# Designing an antibody against YciF

A lone tyrosine stands among the mostly polar and charged residues of a helical patch on YciF, a protein from Verrucomicrobiota. Our binder is an antibody Fv aimed at this patch. All structures and binding effects here are predictions and may be mistaken.

Target sequence: MKLDTLQKLYTEELRDLYNAENQLLKALPKMAKAASSEELKNAFEKHLEQTKGHVERLEQVFEELGETRRVRHAVL

Starting binder: VH: EVQLQQSGADLVKPGASVKLSCTASGFTSTNNRIHWVKQRPEQGLEWIGRIRLDNGETKYDPKFQGKATITTDTSSNTAYLQLSSLTSEDTAVYYCASRPESMIGSLSYWGQGTSVTVSS VL: DIQMTQSPASLSASVGETVTITCRASGNDELLVAWYQQKQGKSPQLLVYSASSLADGVPSRFSGSGSGTQYSLKINSLQPEDFGSYYCQHHYFGIMTFGGGTKLEIK

Structure prediction before any mutation:
């Protein structure tokens, strides 16, 4: 398998994870508002904050892949 | 309360450069981002790029690579947009905008806009 | 790269009517979509974030919806102050793109 193909597969995995996290960013505020107990509401809000952190991390990883591709391209 | 104050209007000649400023106040987060948005007369909005005020990291729309340079002065919470090699296509209102941490992917605070006119 | 196509480009409606503005995205990614209102000569103002969450102070007659490839902004019971331009905007991996805009005119 060519190196370019491996990078495409890795990028697609990052996109899948990012898409899942974006679904949670949309759903968790709605779940928190619909929660019947303060404990459940707080759990959803805590999960939302964790999800925001995951999104920031995935964006950073994706940027690092872009930096790596730029450097590799220049060498070739 | 978050506020974004932009520099005044500019009239410039083709081929010159211009540097616009956007000063942020009222932010409590360490990862503040300032975005720049272009709007040509009677046209839509175009995202140029953004900068993180805490570390100077930038991202640009590929269309503005080489045209726009975004910088920051963290001591004054100010972001700058420099536009080079100006042409009539650069005549526009330029907005700075930001988002709070809780609204990832959106721009809830906007500056008043800076008009740049490029004329011979 | 994700393309956003906003429609219609212009729209005329009467006070009290309900209008819907749409944005279509290329691809199958899960976008974060926002909607903005811009009055003539003014800065844009956020109406909706994360596809369906209203920004603070936005009247409840505005609502956003959508997922996947299609997103909509609905304005129920249109008011005179609602005329102006409307923009969708997507965010994906730190890159933002605006739709082409919709000019809403009151009949």
């Amino acid at each position: 398998m060519k190196l370019d193909t491996l990078q495409k597969l890795y990028t697609e995995e990052l996109r899948d994870l990012y898409n899942a996290e974006n679904q949670l960013l949309k759903a968790l505020p709605k779940m928190a508002k619909a929660a019947s107990s303060e404990e459940l509401k707080n759990a959803f809000e805590k999960h939302l904050e964790q999800t925001k952190g995951h999104v920031e991390r995935l964006e950073q990883v994706f940027e690092e892949l872009g930096e790596t591709r730029r450097v590799r391209h220049a060498v070739l | 309360e978050v506020q974004l104050q932009q520099s005044g209007a500019d009239l410039v000649k083709p081929g010159a450069s211009v540097k616009l400023s956007c000063t942020a106040s009222g932010f409590t987060s360490t990862n503040n981002r300032i975005h720049w948005v272009k709007q040509r007369p009677e046209q839509g909005l175009e995202w140029i790029g953004r900068i993180r005020l805490d570390n100077g990291e930038t991202k640009y729309d590929p269309k503005f690579q080489g045209k726009a340079t975004i910088t920051t002065d963290t001591s004054s919470n100010t972001a700058y947009l420099q536009l080079s090699s100006l042409t009539s296509e650069d005549t526009a209102v330029y907005y700075c905008a930001s988002r709070p941490e809780s609204m990832i992917g959106s721009l809830s605070y906007w500056g008043q806009g800076t008009s740049v006119t490029v004329s011979s | 790269d994700i393309q956003m196509t906003q429609s219609p480009a212009s729209l005329s409606a009467s006070v009290g009517e309900t209008v819907t503005i749409t944005c279509r995205a290329s691809g199958n990614d899960e976008l974060l979509v926002a909607w903005y209102q811009q009055k003539q000569g003014k800065s844009p103002q956020l109406l909706v974030y994360s596809a369906s969450s209203l920004a603070d102070g936005v009247p409840s007659r505005f609502s956003g919806s959508g997922s996947g490839t299609q997103y909509s902004l609905k304005i129920n019971s249109l008011q005179p102050e609602d005329f102006g331009s409307y923009y969708c905007q997507h965010h994906y991996f730190g890159i933002m793109t605006f739709g082409g805009g919709t000019k809403l005119e009151i009949k």

Numbering runs sequentially along each chain. Binder residues are marked heavy or light, and each round modifies the best design so far.

## Round 1

Is light L31G/S53T/F93L predicted to weaken the interaction? No, it tightens greatly, and all three substitutions carry forward.

Light G31 (CDR-L1) keeps the backbone hydrogen bond to target K26, and light T53 (CDR-L2) grazes target P29. Light L93 (CDR-L3) retains target Y18 and F62 but releases R15, L58 and E59. Heavy R33, R52 and R99 gain salt bridges to target glutamates, while heavy K59 loses one. Smaller side chains may let the binder settle better, though no substitution can be credited alone.

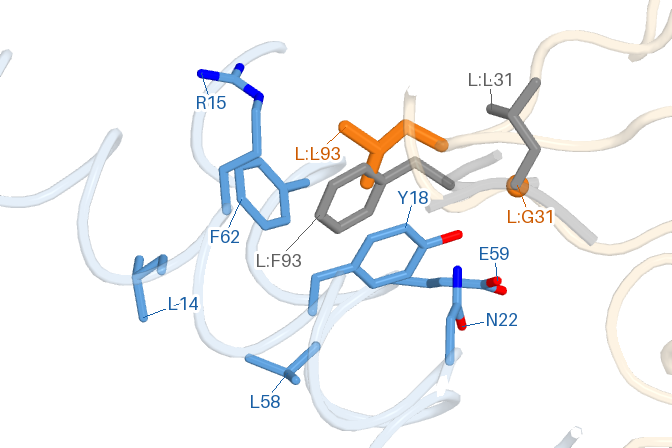
Light F93L and L31G with target Y18, N22 and F62, showing old side chains in gray, new ones in orange and target residues in blue. Here and below, any dashes link polar atoms that lie close in one sampled model; some don't hold up in repeat predictions, and the text doesn't count them.

## Round 2

Should heavy R52Y/R99G be classed as enhancing, reducing or neutral for predicted affinity? Strongly reducing.

Heavy R52 (CDR-H2) had paired with target E63, and heavy R99 (CDR-H3) with target E56 and E59. The variant has no reliable placement, plausibly because two positive charges disappear from opposite an acidic surface.

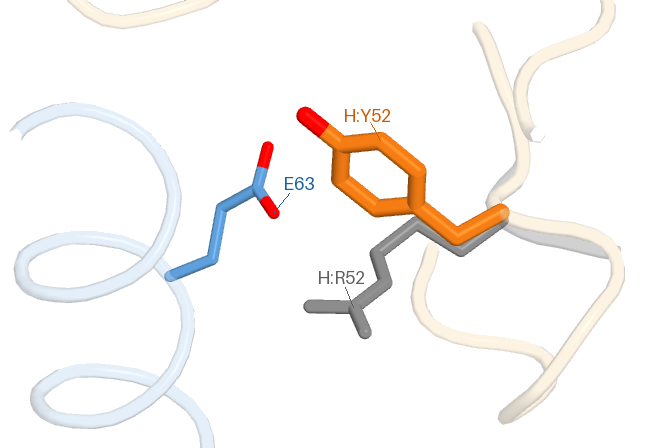
Heavy R52Y, overlaid on the earlier pose, with target E63.

## Round 3

True or false: light S52K/Y92W weakens modelled binding. True, and by a lot.

In CDR-L2, light K52 replaces a serine and brings a like charge near target K30, probably causing repulsion. Light W92 (CDR-L3) still hydrogen-bonds to target N19, but packs against R15 and Y18 instead of Y18 and N19. Light E30 also loses its salt bridge to target K26.

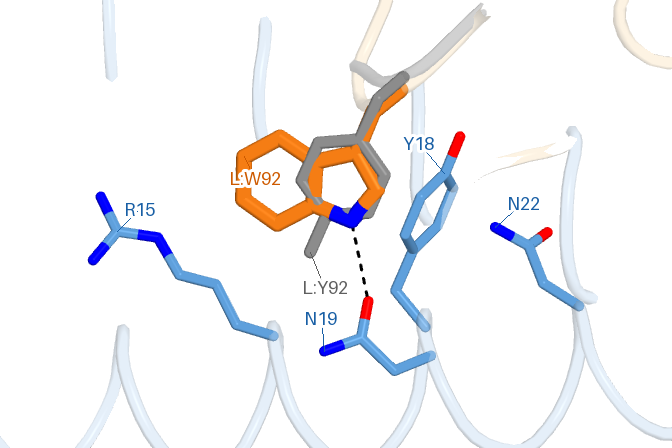
Light Y92W with target R15, Y18 and N19.

## Round 4

With heavy R50Y/I104R and light L32I, is the binder expected to become less sticky? Yes, much less.

No dependable pose emerges. Previously, heavy R50 (CDR-H2) paired with target E63, heavy I104 (CDR-H3) lay against target L25 and K52, and light L32 (CDR-L1) against target N22 and L25. Arginine may be unwelcome beside the target's lysine, and isoleucine's early branch may fit poorly.

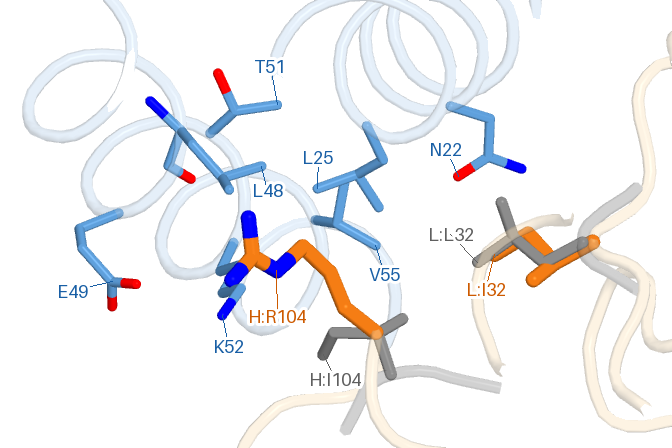
Heavy I104R and light L32I, overlaid on the earlier pose, with target N22, L25 and K52.

## Round 5

Does light L32I/Y92N make a better or worse predicted binder? A far worse one.

Again the placement is uncertain. Asparagine can hydrogen-bond, but probably cannot replace the ring that light Y92 lays against target Y18 and N19. Light L32I now features in two large losses, although never alone.

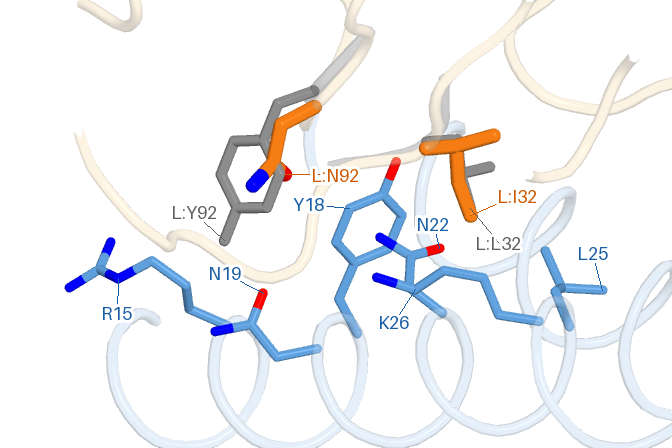
Light L32I and Y92N with target Y18, N19, N22 and L25.

## Round 6

Does light D29E/E30D/S52D loosen the computed interaction? Yes, it plainly does.

Light D52 gains a salt bridge to target K30. In CDR-L1, however, light E29 loses a faint touch on target N19, and the shorter light D30 hydrogen-bonds to N19 but no longer reaches target Q23 or K26. Heavy R99 also lets go of target E59. These losses seem to outweigh the new charge pair.

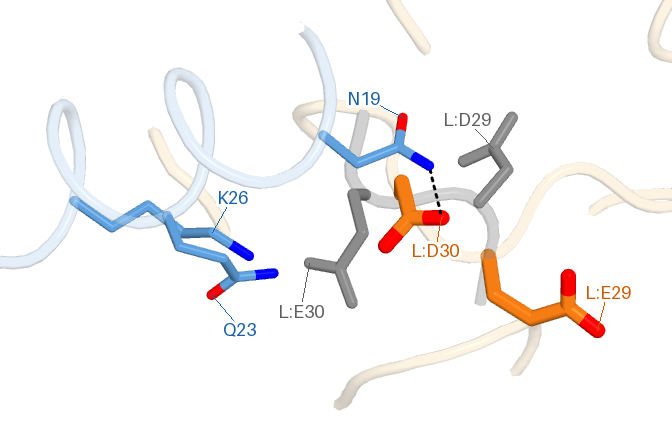
Light E30D and D29E with target N19, Q23 and K26.

## Round 7

How does heavy R50Y with light L32Q classify for predicted affinity? Neutral, so neither substitution is kept.

Heavy Y50 trades the salt bridge with target E63 for a hydrogen bond and packing. Light Q32 preserves leucine's packing, adds target K26 and hydrogen-bonds to target N22. Both seem workable substitutes, suggesting that heavy R50Y alone does not explain round 4.

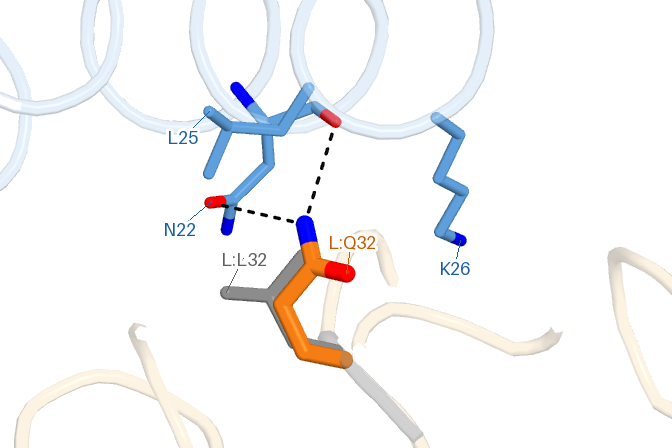
Light L32Q with target N22, L25 and K26.

## Round 8

True or false: heavy E57K/P100E makes a weaker predicted binder. False, it makes a clearly stronger one, and both substitutions stay.

Heavy E57 (CDR-H2) had hovered near target E63 and E67, whereas the lysine forms a salt bridge with target E64. Removing an acid from among acids is the likely benefit. Heavy position 100 (CDR-H3) makes no lasting contact before or after, so its contribution is unclear.

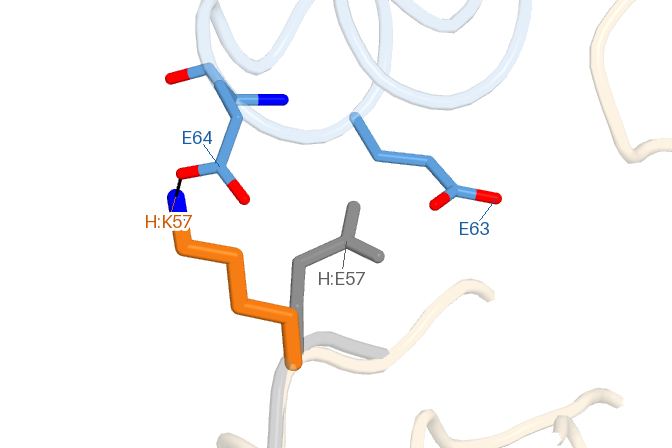
Heavy E57K with target E63 and E64, the old binder overlaid on the new pose.

## Round 9

Does light E30I/L32F leave the modelled binder less sticky? Yes, far less.

The binder shifts. Light I30 leaves target N19, N22 and Q23 for R15, while light F32 leaves target N22, L25 and K26 for R15, Y18 and F62. Heavy R50 and R52 lose contacts with target E63. Lost side-chain hydrogen bonding and a bulky ring may together dislodge CDR-L1.

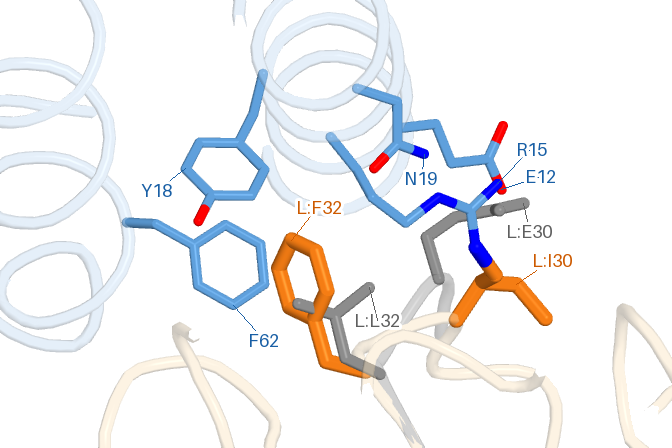
Light L32F and E30I with target R15, Y18 and F62, the old binder overlaid on the new pose.

## Round 10

Is heavy N31Y/K57I with light E30N expected to bind better or worse? Clearly better, and all three carry forward.

Heavy Y31 (CDR-H1) rests against target Q60, which asparagine only brushed. Heavy I57 exchanges the salt bridge for packing along target E63, E64 and E67, so a positive charge seems unnecessary there. Light N30 keeps its hydrogen bonds to target N22 and Q23, and heavy S102 gains contact with target K52. Broader packing may explain the gain.

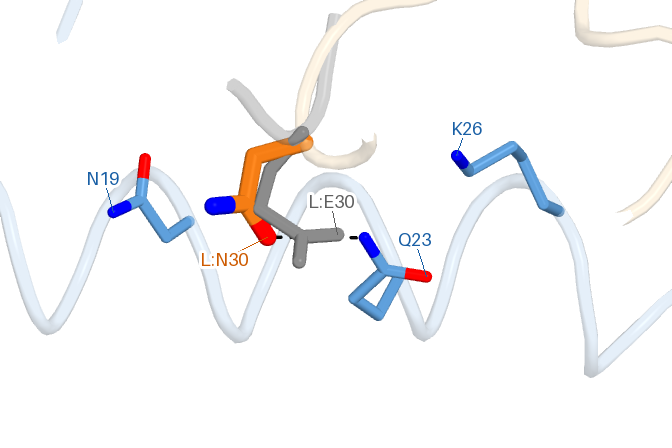
Light E30N with target N19, Q23 and K26.

## Round 11

Is light D29S/L32S/S50Q predicted to weaken the interaction? Yes, sharply.

Light S29 loses the backbone hydrogen bonds that aspartate now makes to target Q23 and K26. Light S32 merely skims target N22, and light N30 loses its bond to that residue. Light Q50 (CDR-L2) gains packing on target L25, apparently too little to offset the loosened CDR-L1.

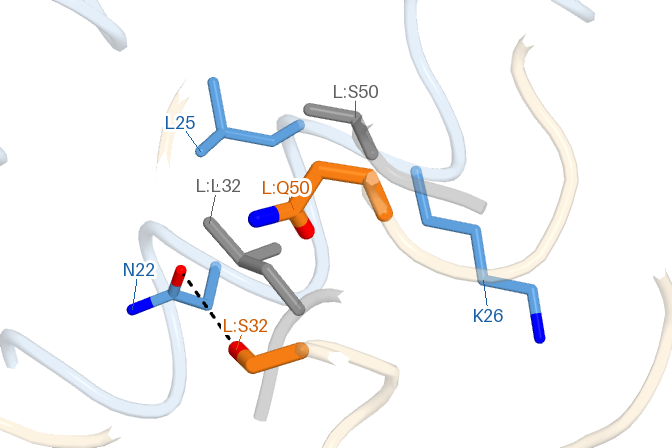
Light L32S and S50Q with target N22, L25 and K26.

## Round 12

Is heavy R33S/I104A enhancing, reducing or neutral for computed affinity? Heavily reducing.

Heavy R33 (CDR-H1) had bridged target E56 and E63, but serine holds neither. Heavy A104 loses target K52 and scarcely reaches L25. Several CDR-H2 contacts also vanish. Both replacements are probably too short to span the gap.

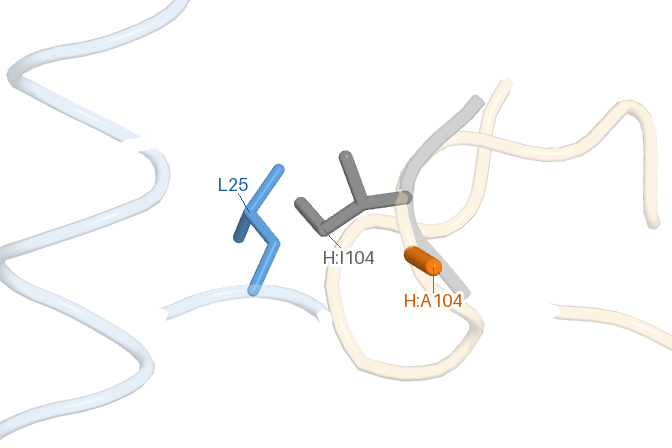
Heavy I104A with target L25, the old binder overlaid on the new pose.

## Round 13

True or false: light L32R/Y92S lowers predicted affinity. True, and the drop is large.

The variant finds no convincing pose. Arginine would put a positive charge near target K26, where leucine packed, and serine likely cannot cover target Y18 and N19 as tyrosine did.

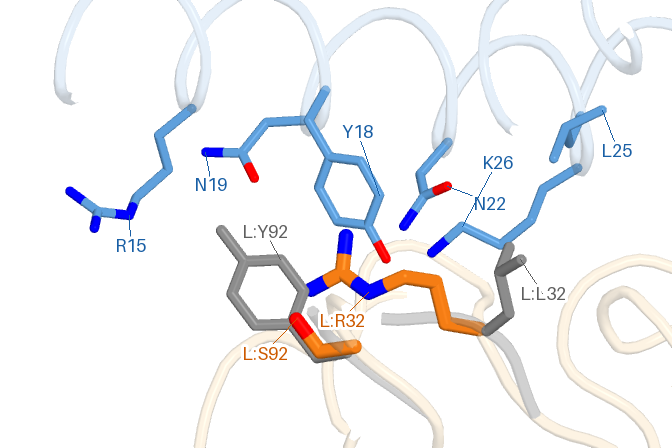
Light L32R and Y92S, overlaid on the earlier pose, with target Y18, N19 and K26.

## Round 14

With heavy R33Y/R52Y, should we expect a less sticky binder? Yes, markedly less.

These arginines had formed salt bridges with target E56, E63 and E64. With tyrosines there, the placement becomes unreliable. As in round 2, removing two positive charges probably costs too much attraction.

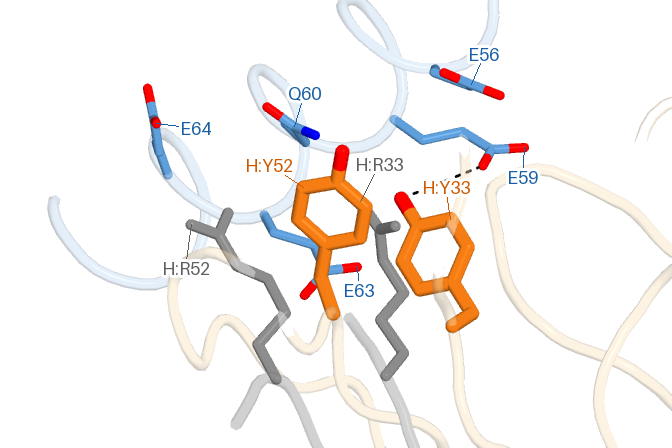
Heavy R33Y and R52Y with target E56, E63 and E64.

## Round 15

Does heavy R33Y with light D29E/H91Y give a better or worse modelled binder? Neither; it stays comparable and is not adopted.

Heavy Y33 swaps two salt bridges for packing and a hydrogen bond on target E63. Light Y91 (CDR-L3) does likewise with target E59, which histidine only grazed, and light E29 keeps the backbone bonds. Heavy R52 loses its bridge to target E64. Gains and losses may cancel.

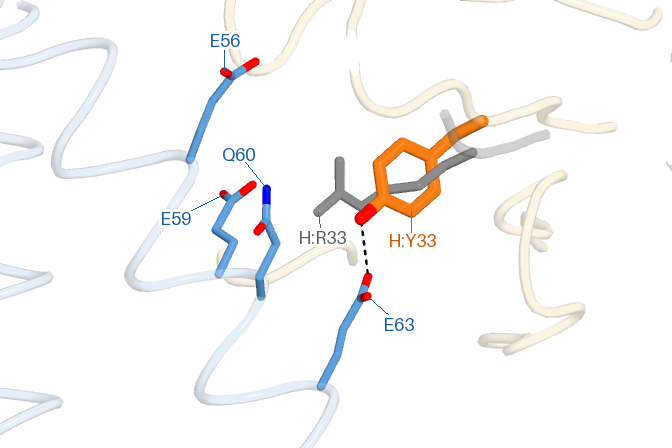
Heavy R33Y with target E56, E59 and E63.

## What this target wants

The best design comes from round 10. It carries heavy N31Y/E57I/P100E and light E30N/L31G/S53T/F93L, and is predicted to bind far better than the start, with a confidently modelled interface.

Final binder: VH: EVQLQQSGADLVKPGASVKLSCTASGFTSTYNRIHWVKQRPEQGLEWIGRIRLDNGITKYDPKFQGKATITTDTSSNTAYLQLSSLTSEDTAVYYCASREESMIGSLSYWGQGTSVTVSS VL: DIQMTQSPASLSASVGETVTITCRASGNDNGLVAWYQQKQGKSPQLLVYSASTLADGVPSRFSGSGSGTQYSLKINSLQPEDFGSYYCQHHYLGIMTFGGGTKLEIK

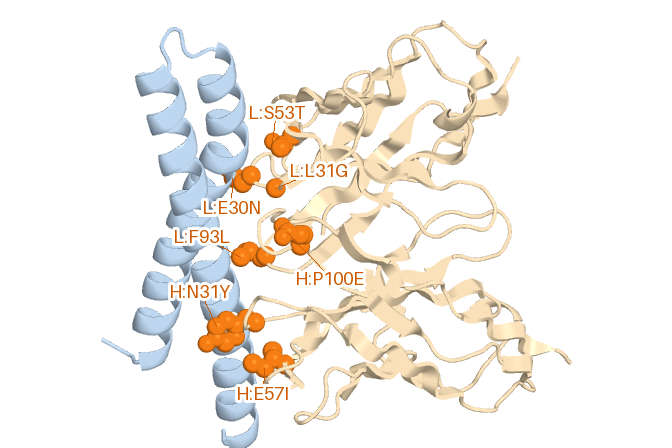
The final complex, with the target pale blue, the binder pale orange and side chains that differ from the start as orange spheres.

Substitutions always came in groups, so lessons about single positions are inferences. Facing target E56, E59, E63 and E64, the predictions favor arginines at heavy 33, 52 and 99. Tyrosine can stand in at heavy 33 or 50 alongside other changes. Nearby, they favor packing by tyrosine at heavy 31 and isoleucine at heavy 57 and 104.

Around target Y18 and F62, they favor tyrosine at light 92 and leucine at light 93. Along target N19 to K26, they favor aspartate or glutamate at light 29, asparagine at light 30, glycine at light 31, and leucine or glutamine at light 32.

The predictions argue against removing two heavy-chain arginines together, shrinking heavy 104 or light 92, and putting tiny, beta-branched or aromatic side chains at light 32. They also discourage an acid at heavy 57 and positive charges beside target K26, K30 or K52.